Student: What does a binder need for a site where small hydrophobic side chains lie among charged groups and loop backbone? The target is 2-oxoglutarate ferredoxin oxidoreductase subunit delta from Actinomycetes, and the binder is a helical minibinder of 85 residues.

Target sequence: MTMATIRSTGTVVIDVDACKGCDLCVAACPVDVLVMTTDEVNVRGYPYPQLLPGCVGCKACSQICPDFVFQVYRFETPVEHEVSDPPPESSLESSEGVQ

Starting binder: PRQLRIRRRYRFYREIAAESMLALKPGSMSIEDRIREIERFIREIEEKRRQVEDEDEREYLRMFIRIFRRIIRKLRRRLRRLLNN

Predicted starting complex, target first:
């Protein structure tokens, strides 16, 4: 089993029930850490975003969302995540230098 | 306030971007036609951004250019998969 570390320098809090499923946040995320649900819906009947490891706290999702679904936070210290079978090449934290 | 005013001013582009994300589903619209339409909107947004003096508004417009370019990349990826099947 191959394990890797992905680092997040930010996160978002998602108001799931405010979401109307427009997917704009997915398009806006420069690091591709937002995905819409496929088999789940919120109380309004819409798919909603879920956060993957690697957020950088850039606020793009909150700025574009018409329904104010996101609150964005930046960490003072990066948070590390262990993941199995990390995405190739597009991983944000696949190569971490010792300094 | 001010950020809400900027968001309201460009509601049309948010609506178009959302509609373009729906085009990633199997549907009735040609992927090539949607790409051409989005490329036109990018050019319109670039021209509009050159005319705007407010830096917050210019940055908001840059975000739309990024969003539309990402949508184009997703549409092109989908097109390649259809042609490779």
């Amino acid at each position: 089993m191959t394990m890797a570390t992905i680092r997040s320098t930010g996160t978002v809090v998602i108001d799931v029930d405010a979401c109307k499923g427009c997917d704009l946040c997915v398009a806006a995320c420069p690091v591709d850490v937002l995905v819409m649900t496929t088999d789940e819906v919120n109380v309004r009947g819409y798919p909603y975003p879920q956060l993957l490891p690697g957020c950088v706290g850039c606020k793009a999702c909150s700025q574009i969302c018409p329904d104010f679904v996101f609150q964005v936070y930046r960490f003072e210290t990066p948070v590390e995540h262990e993941v199995s079978d990390p995405p190739p090449e597009s991983s944000l934290e696949s190569s971490e230098g010792v300094q | 306030p001010r950020q809400l005013r900027i968001r309201r001013r460009y509601r049309f582009y948010r609506e178009i971007a959302a509609e373009s994300m729906l085009a990633l589903k199997p549907g009735s619209m040609s992927i090539e036609d949607r790409i051409r339409e989005i490329e036109r909107f990018i050019r319109e947004i670039e021209e509009k951004r050159r005319q705007v003096e407010d830096e917050d508004e210019r940055e908001y417009l840059r975000m739309f250019i990024r969003i539309f370019r990402r949508i184009i990349r997703k549409l092109r990826r989908r097109l390649r998969r259809l042609l490779n099947n």

Tutor: It has to cover the greasy surface without leaving polar groups stranded. Here the target's L24, A27, A28 and I64 offer nonpolar packing, D23, D32 and D67 carry negative charge, and F68 adds an aromatic ring. All the structures and binding effects we discuss are computed, not measured.

Student: The starting binder is the running best. What comes of R to W at position 14 with R to S at position 66?

Tutor: The predicted effect is negative. Binder R14 lies against target L24 and I64, while R66 only grazes target A28 and A60. The mutant has no reliable pose. A rigid ring may fit poorly where a flexible chain lay, but the substitutions cannot be judged separately.

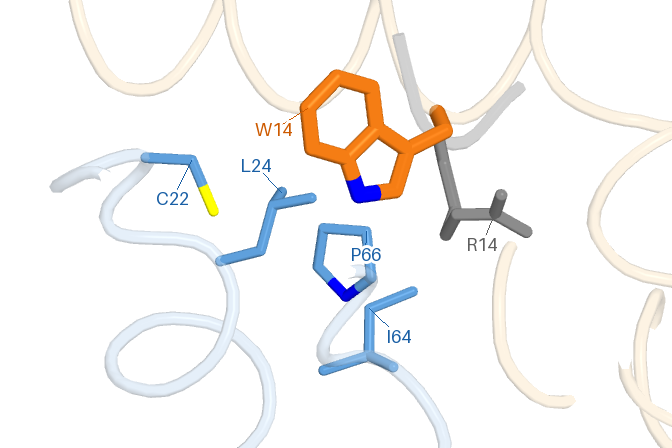
R to W at position 14 near target C22, L24, I64 and P66, with the old side chain gray, the new one orange and target residues blue. The close-ups each come from a single predicted structure, whose polar contacts are dashed; the text follows the consensus of the predictions, so the two can differ.

Student: And Y to Q at position 60?

Tutor: Predicted affinity falls. Binder Y60 rests against target Q63, and with glutamine the complex cannot be placed with confidence. The ring probably supplies a broad packing surface that a slender amide lacks.

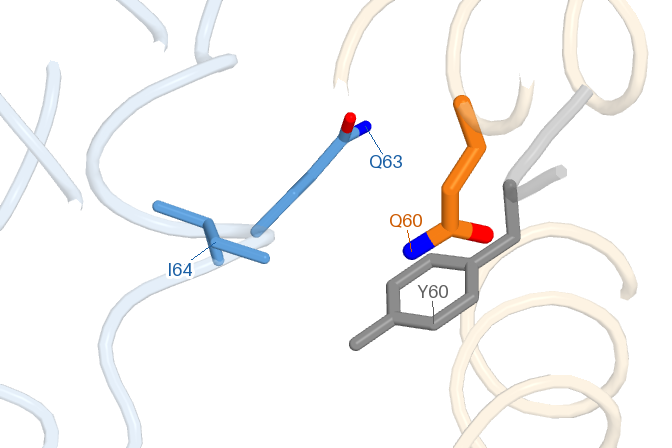
Y to Q at position 60, beside target Q63 and I64.

Student: What about A to K at position 17 with R to E at position 70?

Tutor: That is a large predicted loss. Binder A17 just brushes target L24, whereas R70 hydrogen-bonds to the backbone of target A27 and forms a salt bridge with D32. No dependable pose remains. Glutamate would plausibly repel D32, though the new lysine may contribute too.

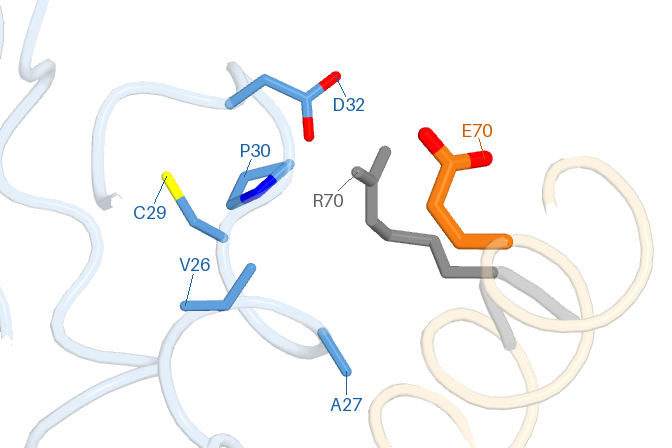
R to E at position 70, overlaid on the earlier pose near target A27 and D32.

Student: Suppose we take R to K at position 70 and I to V at position 71.

Tutor: Predicted affinity is about unchanged. Binder K70 keeps both the backbone bond to target A27 and the salt bridge to D32, so lysine seems an adequate stand-in. The shorter V71 loses isoleucine's contact with A27, while binder R66 gains a hydrogen bond to the backbone of target A28.

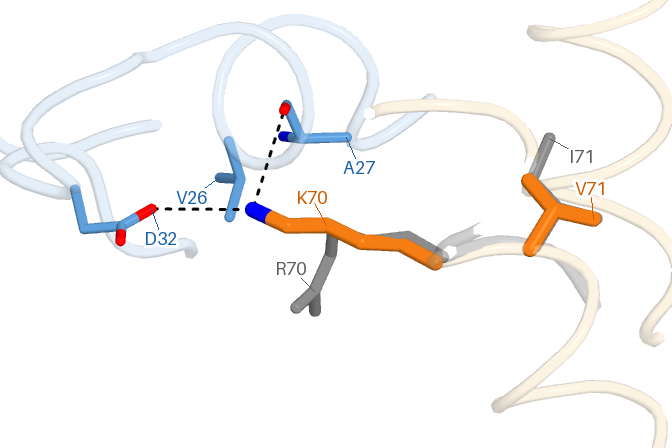
R to K at position 70 and I to V at position 71, with the old binder overlaid on the new pose near target V26, A27 and D32.

Student: How does I to K at position 67 fare?

Tutor: It is disfavored by the calculation. Binder I67 nestles against target A27, A28 and I64, and the lysine mutant finds no convincing pose. Burying a charge on that nonpolar patch is probably costly.

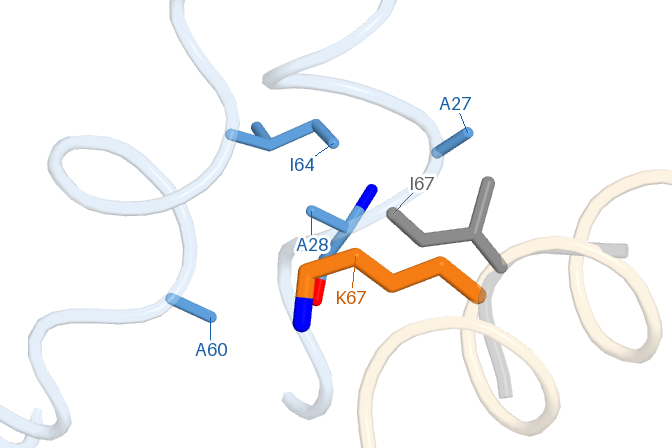
I to K at position 67, overlaid on the earlier pose near target A27, A28, A60 and I64.

Student: And M to P at position 21 with Y to I at position 60?

Tutor: The pair gives a predicted loss. Binder M21 covers target D23 and A27, and Y60 covers Q63; the mutant's placement is uncertain. Proline may disrupt the first helix, and isoleucine removes the ring, so either could be responsible.

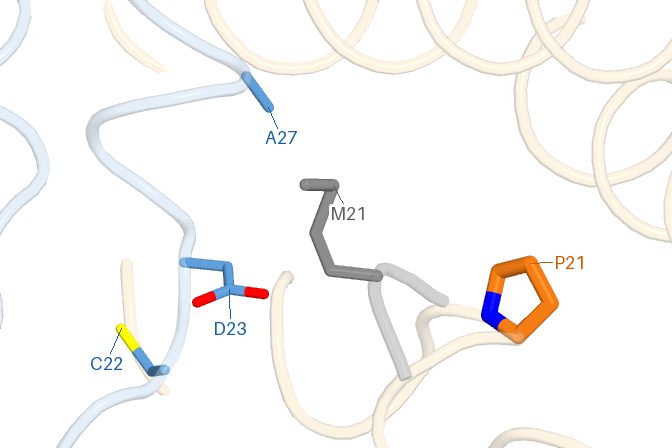
M to P at position 21, overlaid on the earlier pose near target C22, D23 and A27.

Student: What of Y to L at position 60 with I to M at position 67?

Tutor: Again predicted affinity falls. Both positions stay hydrophobic, yet no trustworthy pose replaces the old packing on target Q63 and the patch around I64. This mutant alone cannot tell us which substitution matters.

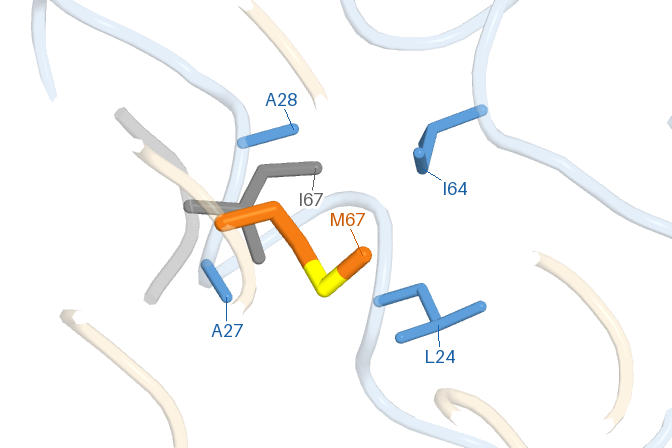
I to M at position 67, near target L24, A27, A28 and I64.

Student: Then I to M at position 67 by itself?

Tutor: The predicted effect is neutral. Binder M67 retains the contacts with target A27, A28 and I64 and also reaches L24. The patch apparently accepts either nonpolar chain, which points to leucine at position 60 as the likelier problem in the previous mutant.

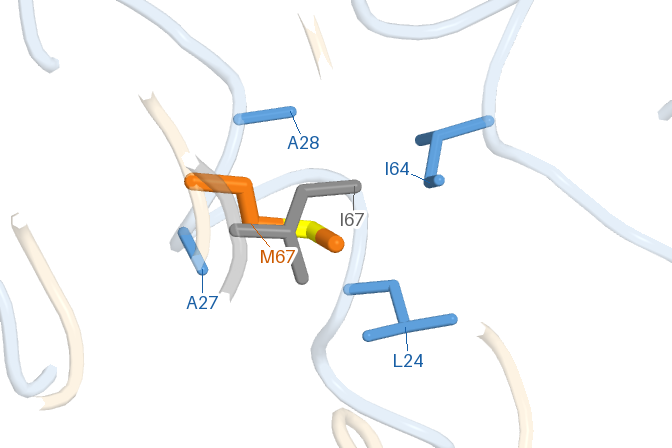
I to M at position 67 alone, near target L24, A27, A28 and I64.

Student: What happens with A to R at position 18 and R to D at position 66?

Tutor: There is no clear predicted gain or loss. Binder A18 touches target L24, whereas R18 lies on C22 and P66 and pairs with D67, though close to the positive K20. Binder D66 makes no lasting contact. The pose shifts: binder K74 bonds to the backbone of target A27, but R7 loses its bonds to S62 and Q63. These changes may cancel.

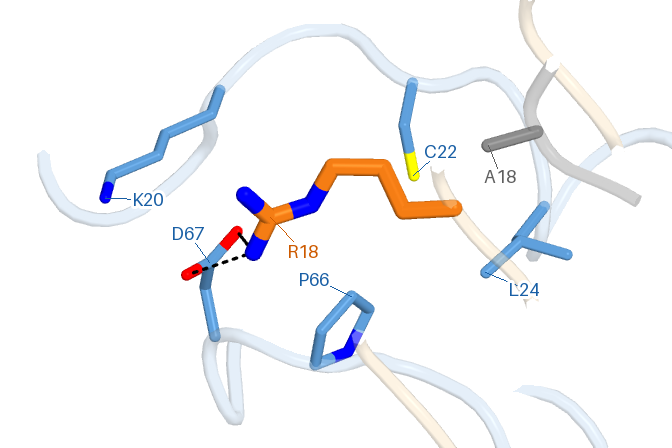
A to R at position 18, near target K20, C22, P66 and D67.

Student: And M to R at position 63 with I to M at position 67?

Tutor: The calculation disfavors them. Binder M63 sits against target Q63 and I64, and the mutant has no secure pose. Since M67 alone is tolerated, the arginine is the likelier cause, perhaps because it brings charge up to the hydrophobic patch.

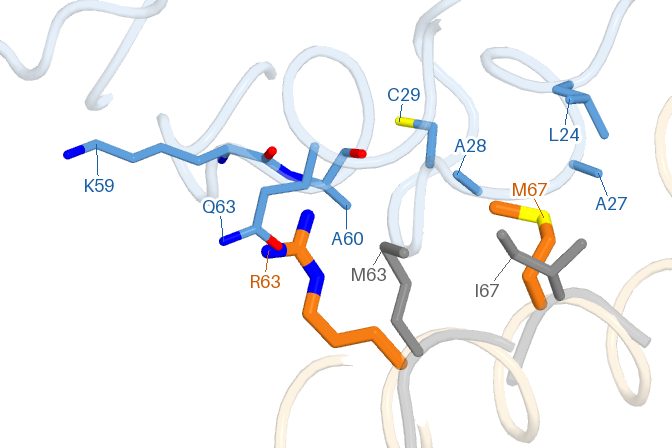
M to R at position 63 and I to M at position 67, overlaid on the earlier pose near target A27, A28, A60 and Q63.

Student: What does F to I at position 64 do?

Tutor: Predicted affinity holds about level. Binder F64 presses on target I64, while the replacement only skims target Q63 and I64. Binder R14, M21 and R70 also each give up a contact, so the contacts do not explain the even result.

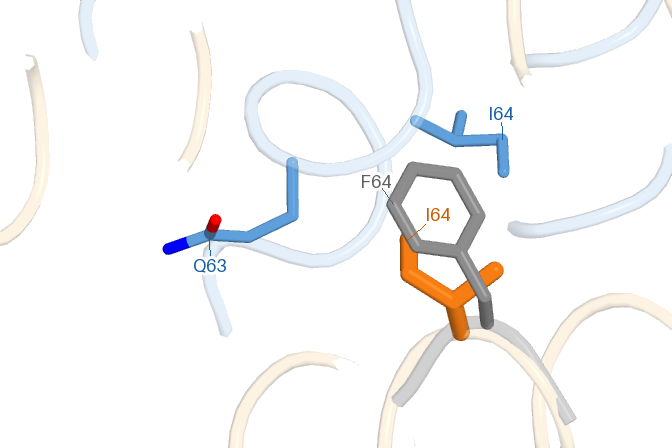
F to I at position 64, with the old binder overlaid on the new pose near target Q63 and I64.

Student: How about R to Y at position 14 with M to R at position 21?

Tutor: Their predicted effect is negative. The original binder residues cover target L24, I64, D23 and A27, and the mutant cannot be positioned reliably. Both mutants with a ring at position 14 lose ground, but each has another substitution, so the ring is only a suspect.

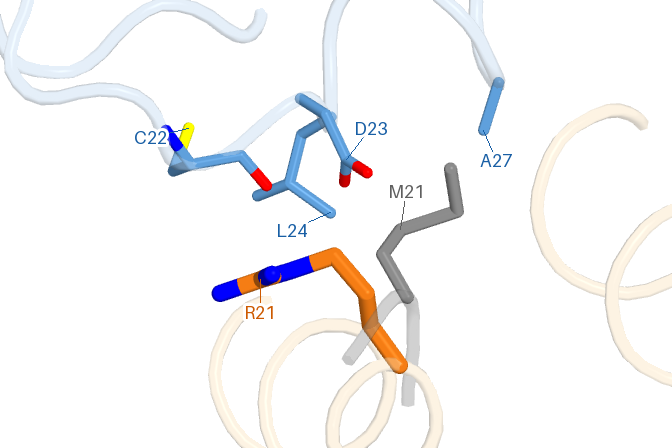
M to R at position 21, near target C22, D23, L24 and A27.

Student: And A to E at position 17 with K to R at position 74?

Tutor: A predicted loss follows, with no well-defined pose. Binder A17 hardly meets target L24, and K74 has no stable contact in the running best, so the old contacts explain little. A carboxylate beside L24 might be unwelcome, but that is conjecture.

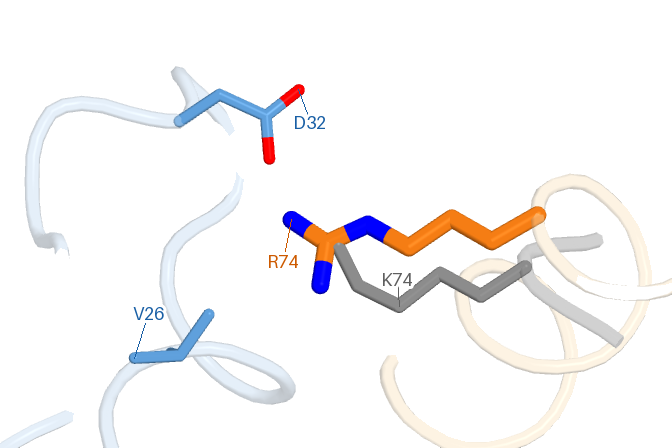
K to R at position 74, overlaid on the earlier pose near target V26 and D32.

Student: What about R to L at position 70?

Tutor: Predicted affinity falls, and the pose becomes uncertain. Leucine's side chain can neither bond to the backbone of target A27 nor pair with D32. Taken with the lysine and glutamate mutants, this suggests that the position needs a positive hydrogen-bond donor.

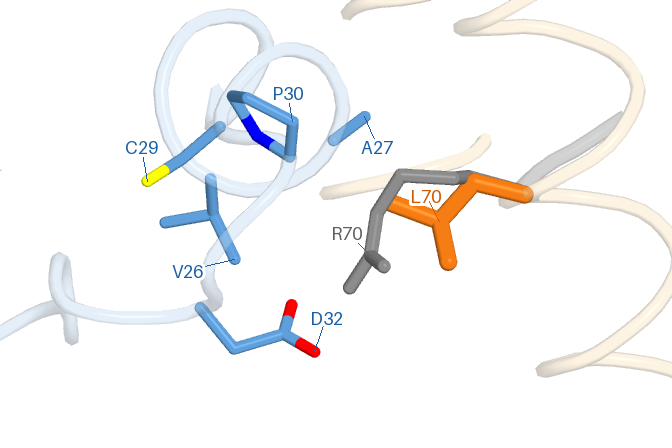
R to L at position 70, overlaid on the earlier pose near target A27, P30 and D32.

Student: And F to L at position 64?

Tutor: It is favored by the calculation and becomes the running best. Binder L64 only grazes target Q63 and I64, but the pose shifts. Binder R8 now meets target F68, and R11 bonds to the backbone of P66 and pairs with D67, while R7 loses its bonds to Q63 and C65 and R14 leaves L24. Isoleucine also removes the ring without this gain, so leucine's particular shape may allow the new seating.

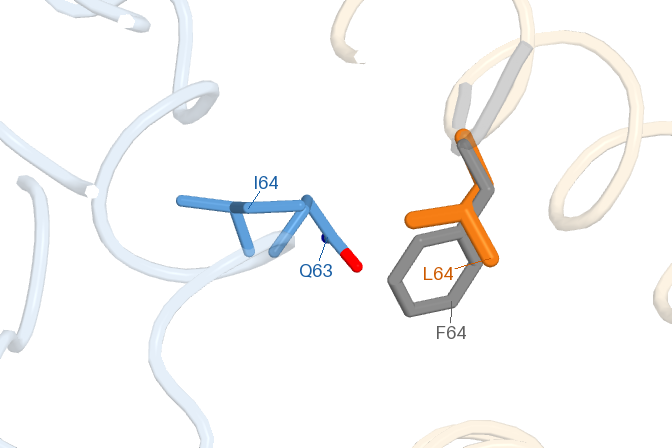
F to L at position 64, with the old binder overlaid on the new pose near target Q63 and I64.

Student: With L64 carried forward, what does L to Y at position 22 do?

Tutor: It brings a predicted loss. Binder L22 rests on target C22; tyrosine keeps that contact, spreads onto K20 and G21, and bonds to the K20 backbone. Binder E15 comes off target P66. The contacts give no clear reason, and a wider footprint is evidently no guarantee of a gain.

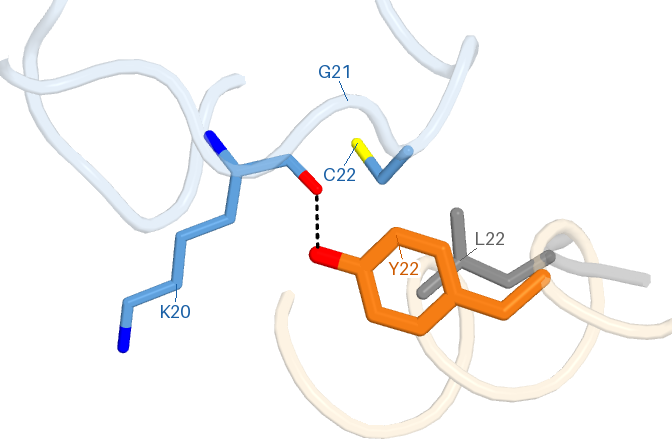
L to Y at position 22, near target K20, G21 and C22.

Student: And R to Q at position 8 with R to N at position 80?

Tutor: Predicted affinity barely moves. Binder Q8 lies on target F68 as R8 does, suggesting that this contact needs no charge. Neither residue at position 80 engages the target. Binder E15 again leaves target P66, here with no apparent cost.

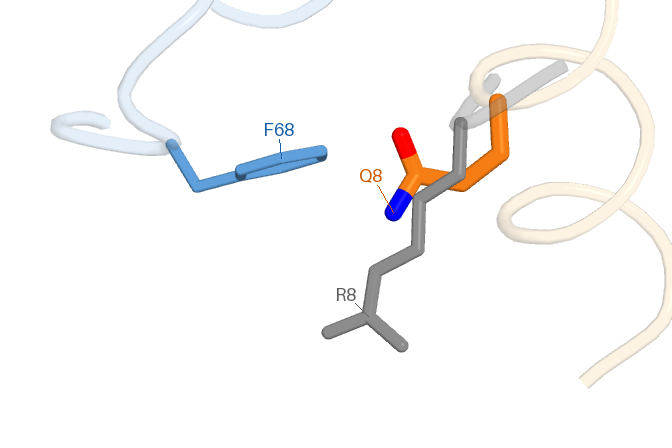
R to Q at position 8, beside target F68.

Student: What comes of F to L at position 41?

Tutor: A large predicted gain makes this the running best. Neither side chain, on the binder's second helix, holds any contact with the target. Binder R70 gains a bond to the backbone of target A28, and E15 loses its contact with P66. That hardly explains so large an effect; altered packing within the binder is one possibility.

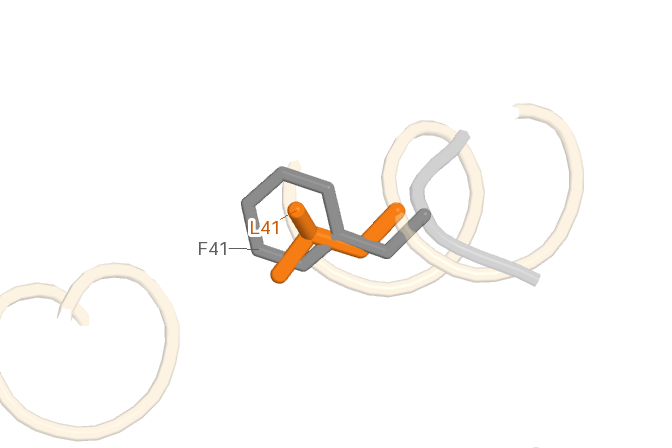
F to L at position 41, with no target residue near enough to draw.

Student: Keeping L41 too, what about P to G at position 1 and P to A at position 26?

Tutor: Predicted affinity rises, and both join the running best. Neither position contacts the target steadily before or after, though binder M21 gains packing on target D23. Removing the proline at position 26 may relax the first helix, but neither substitution is tested alone.

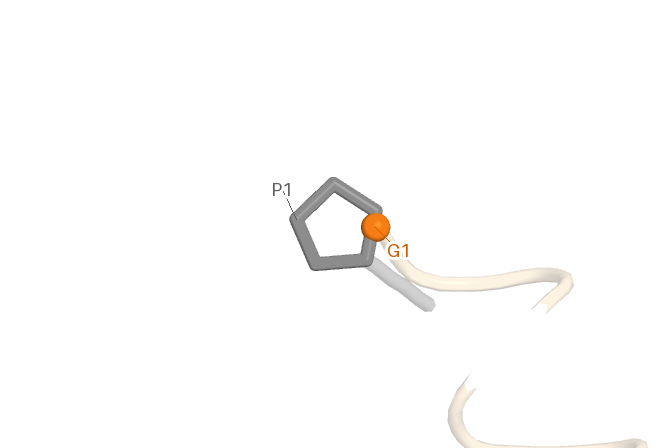
P to G at position 1, with no target residue near enough to draw.

Student: Which design is best overall?

Tutor: That one, with G1, A26, L41 and L64. It shows a large predicted gain over the start, and its interface is modelled with confidence.

Final binder: GRQLRIRRRYRFYREIAAESMLALKAGSMSIEDRIREIERLIREIEEKRRQVEDEDEREYLRMLIRIFRRIIRKLRRRLRRLLNN

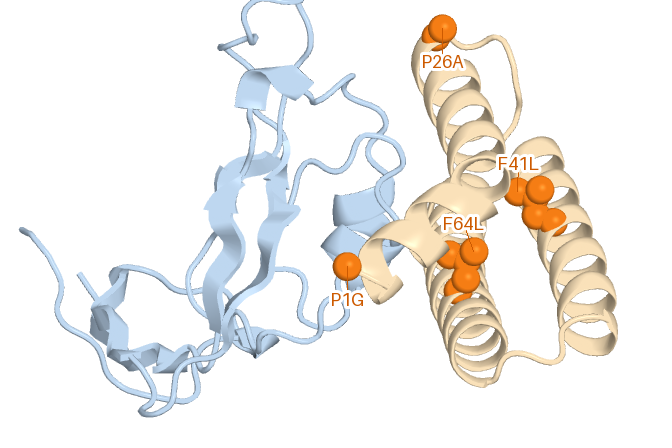
The final complex, with the target pale blue, the binder pale orange and side chains that differ from the start as orange spheres.

Student: So what does this target want from a binder?

Tutor: The predictions favor a nonpolar center bordered by positive side chains. At the center, binder I67, F68 and I71 cover target A27, A28, A60 and I64, while A17 and M21 cover L24. Methionine also serves at position 67. Tyrosine is preferred at position 60, where it packs on target Q63 and bonds to its backbone.

Around the border, binder R11 pairs with target D67, K25 with D23, and K74 with D32, the partner of R70 at the start. Those residues also bond to target backbone, as do R7, R14 and R70. Binder L4, R7, R8 and R11 gather around target F68.

The calculations argue against lysine at position 67, probably arginine at 63, loss of the positive charge at 70, loss of the tyrosine at 60, and tyrosine at 22. They favor leucine at 41 and 64 and the joint removal of the prolines at 1 and 26. These positions touch the target little or not at all, so the residues that may shape and seat the helices deserve as much attention as those in contact.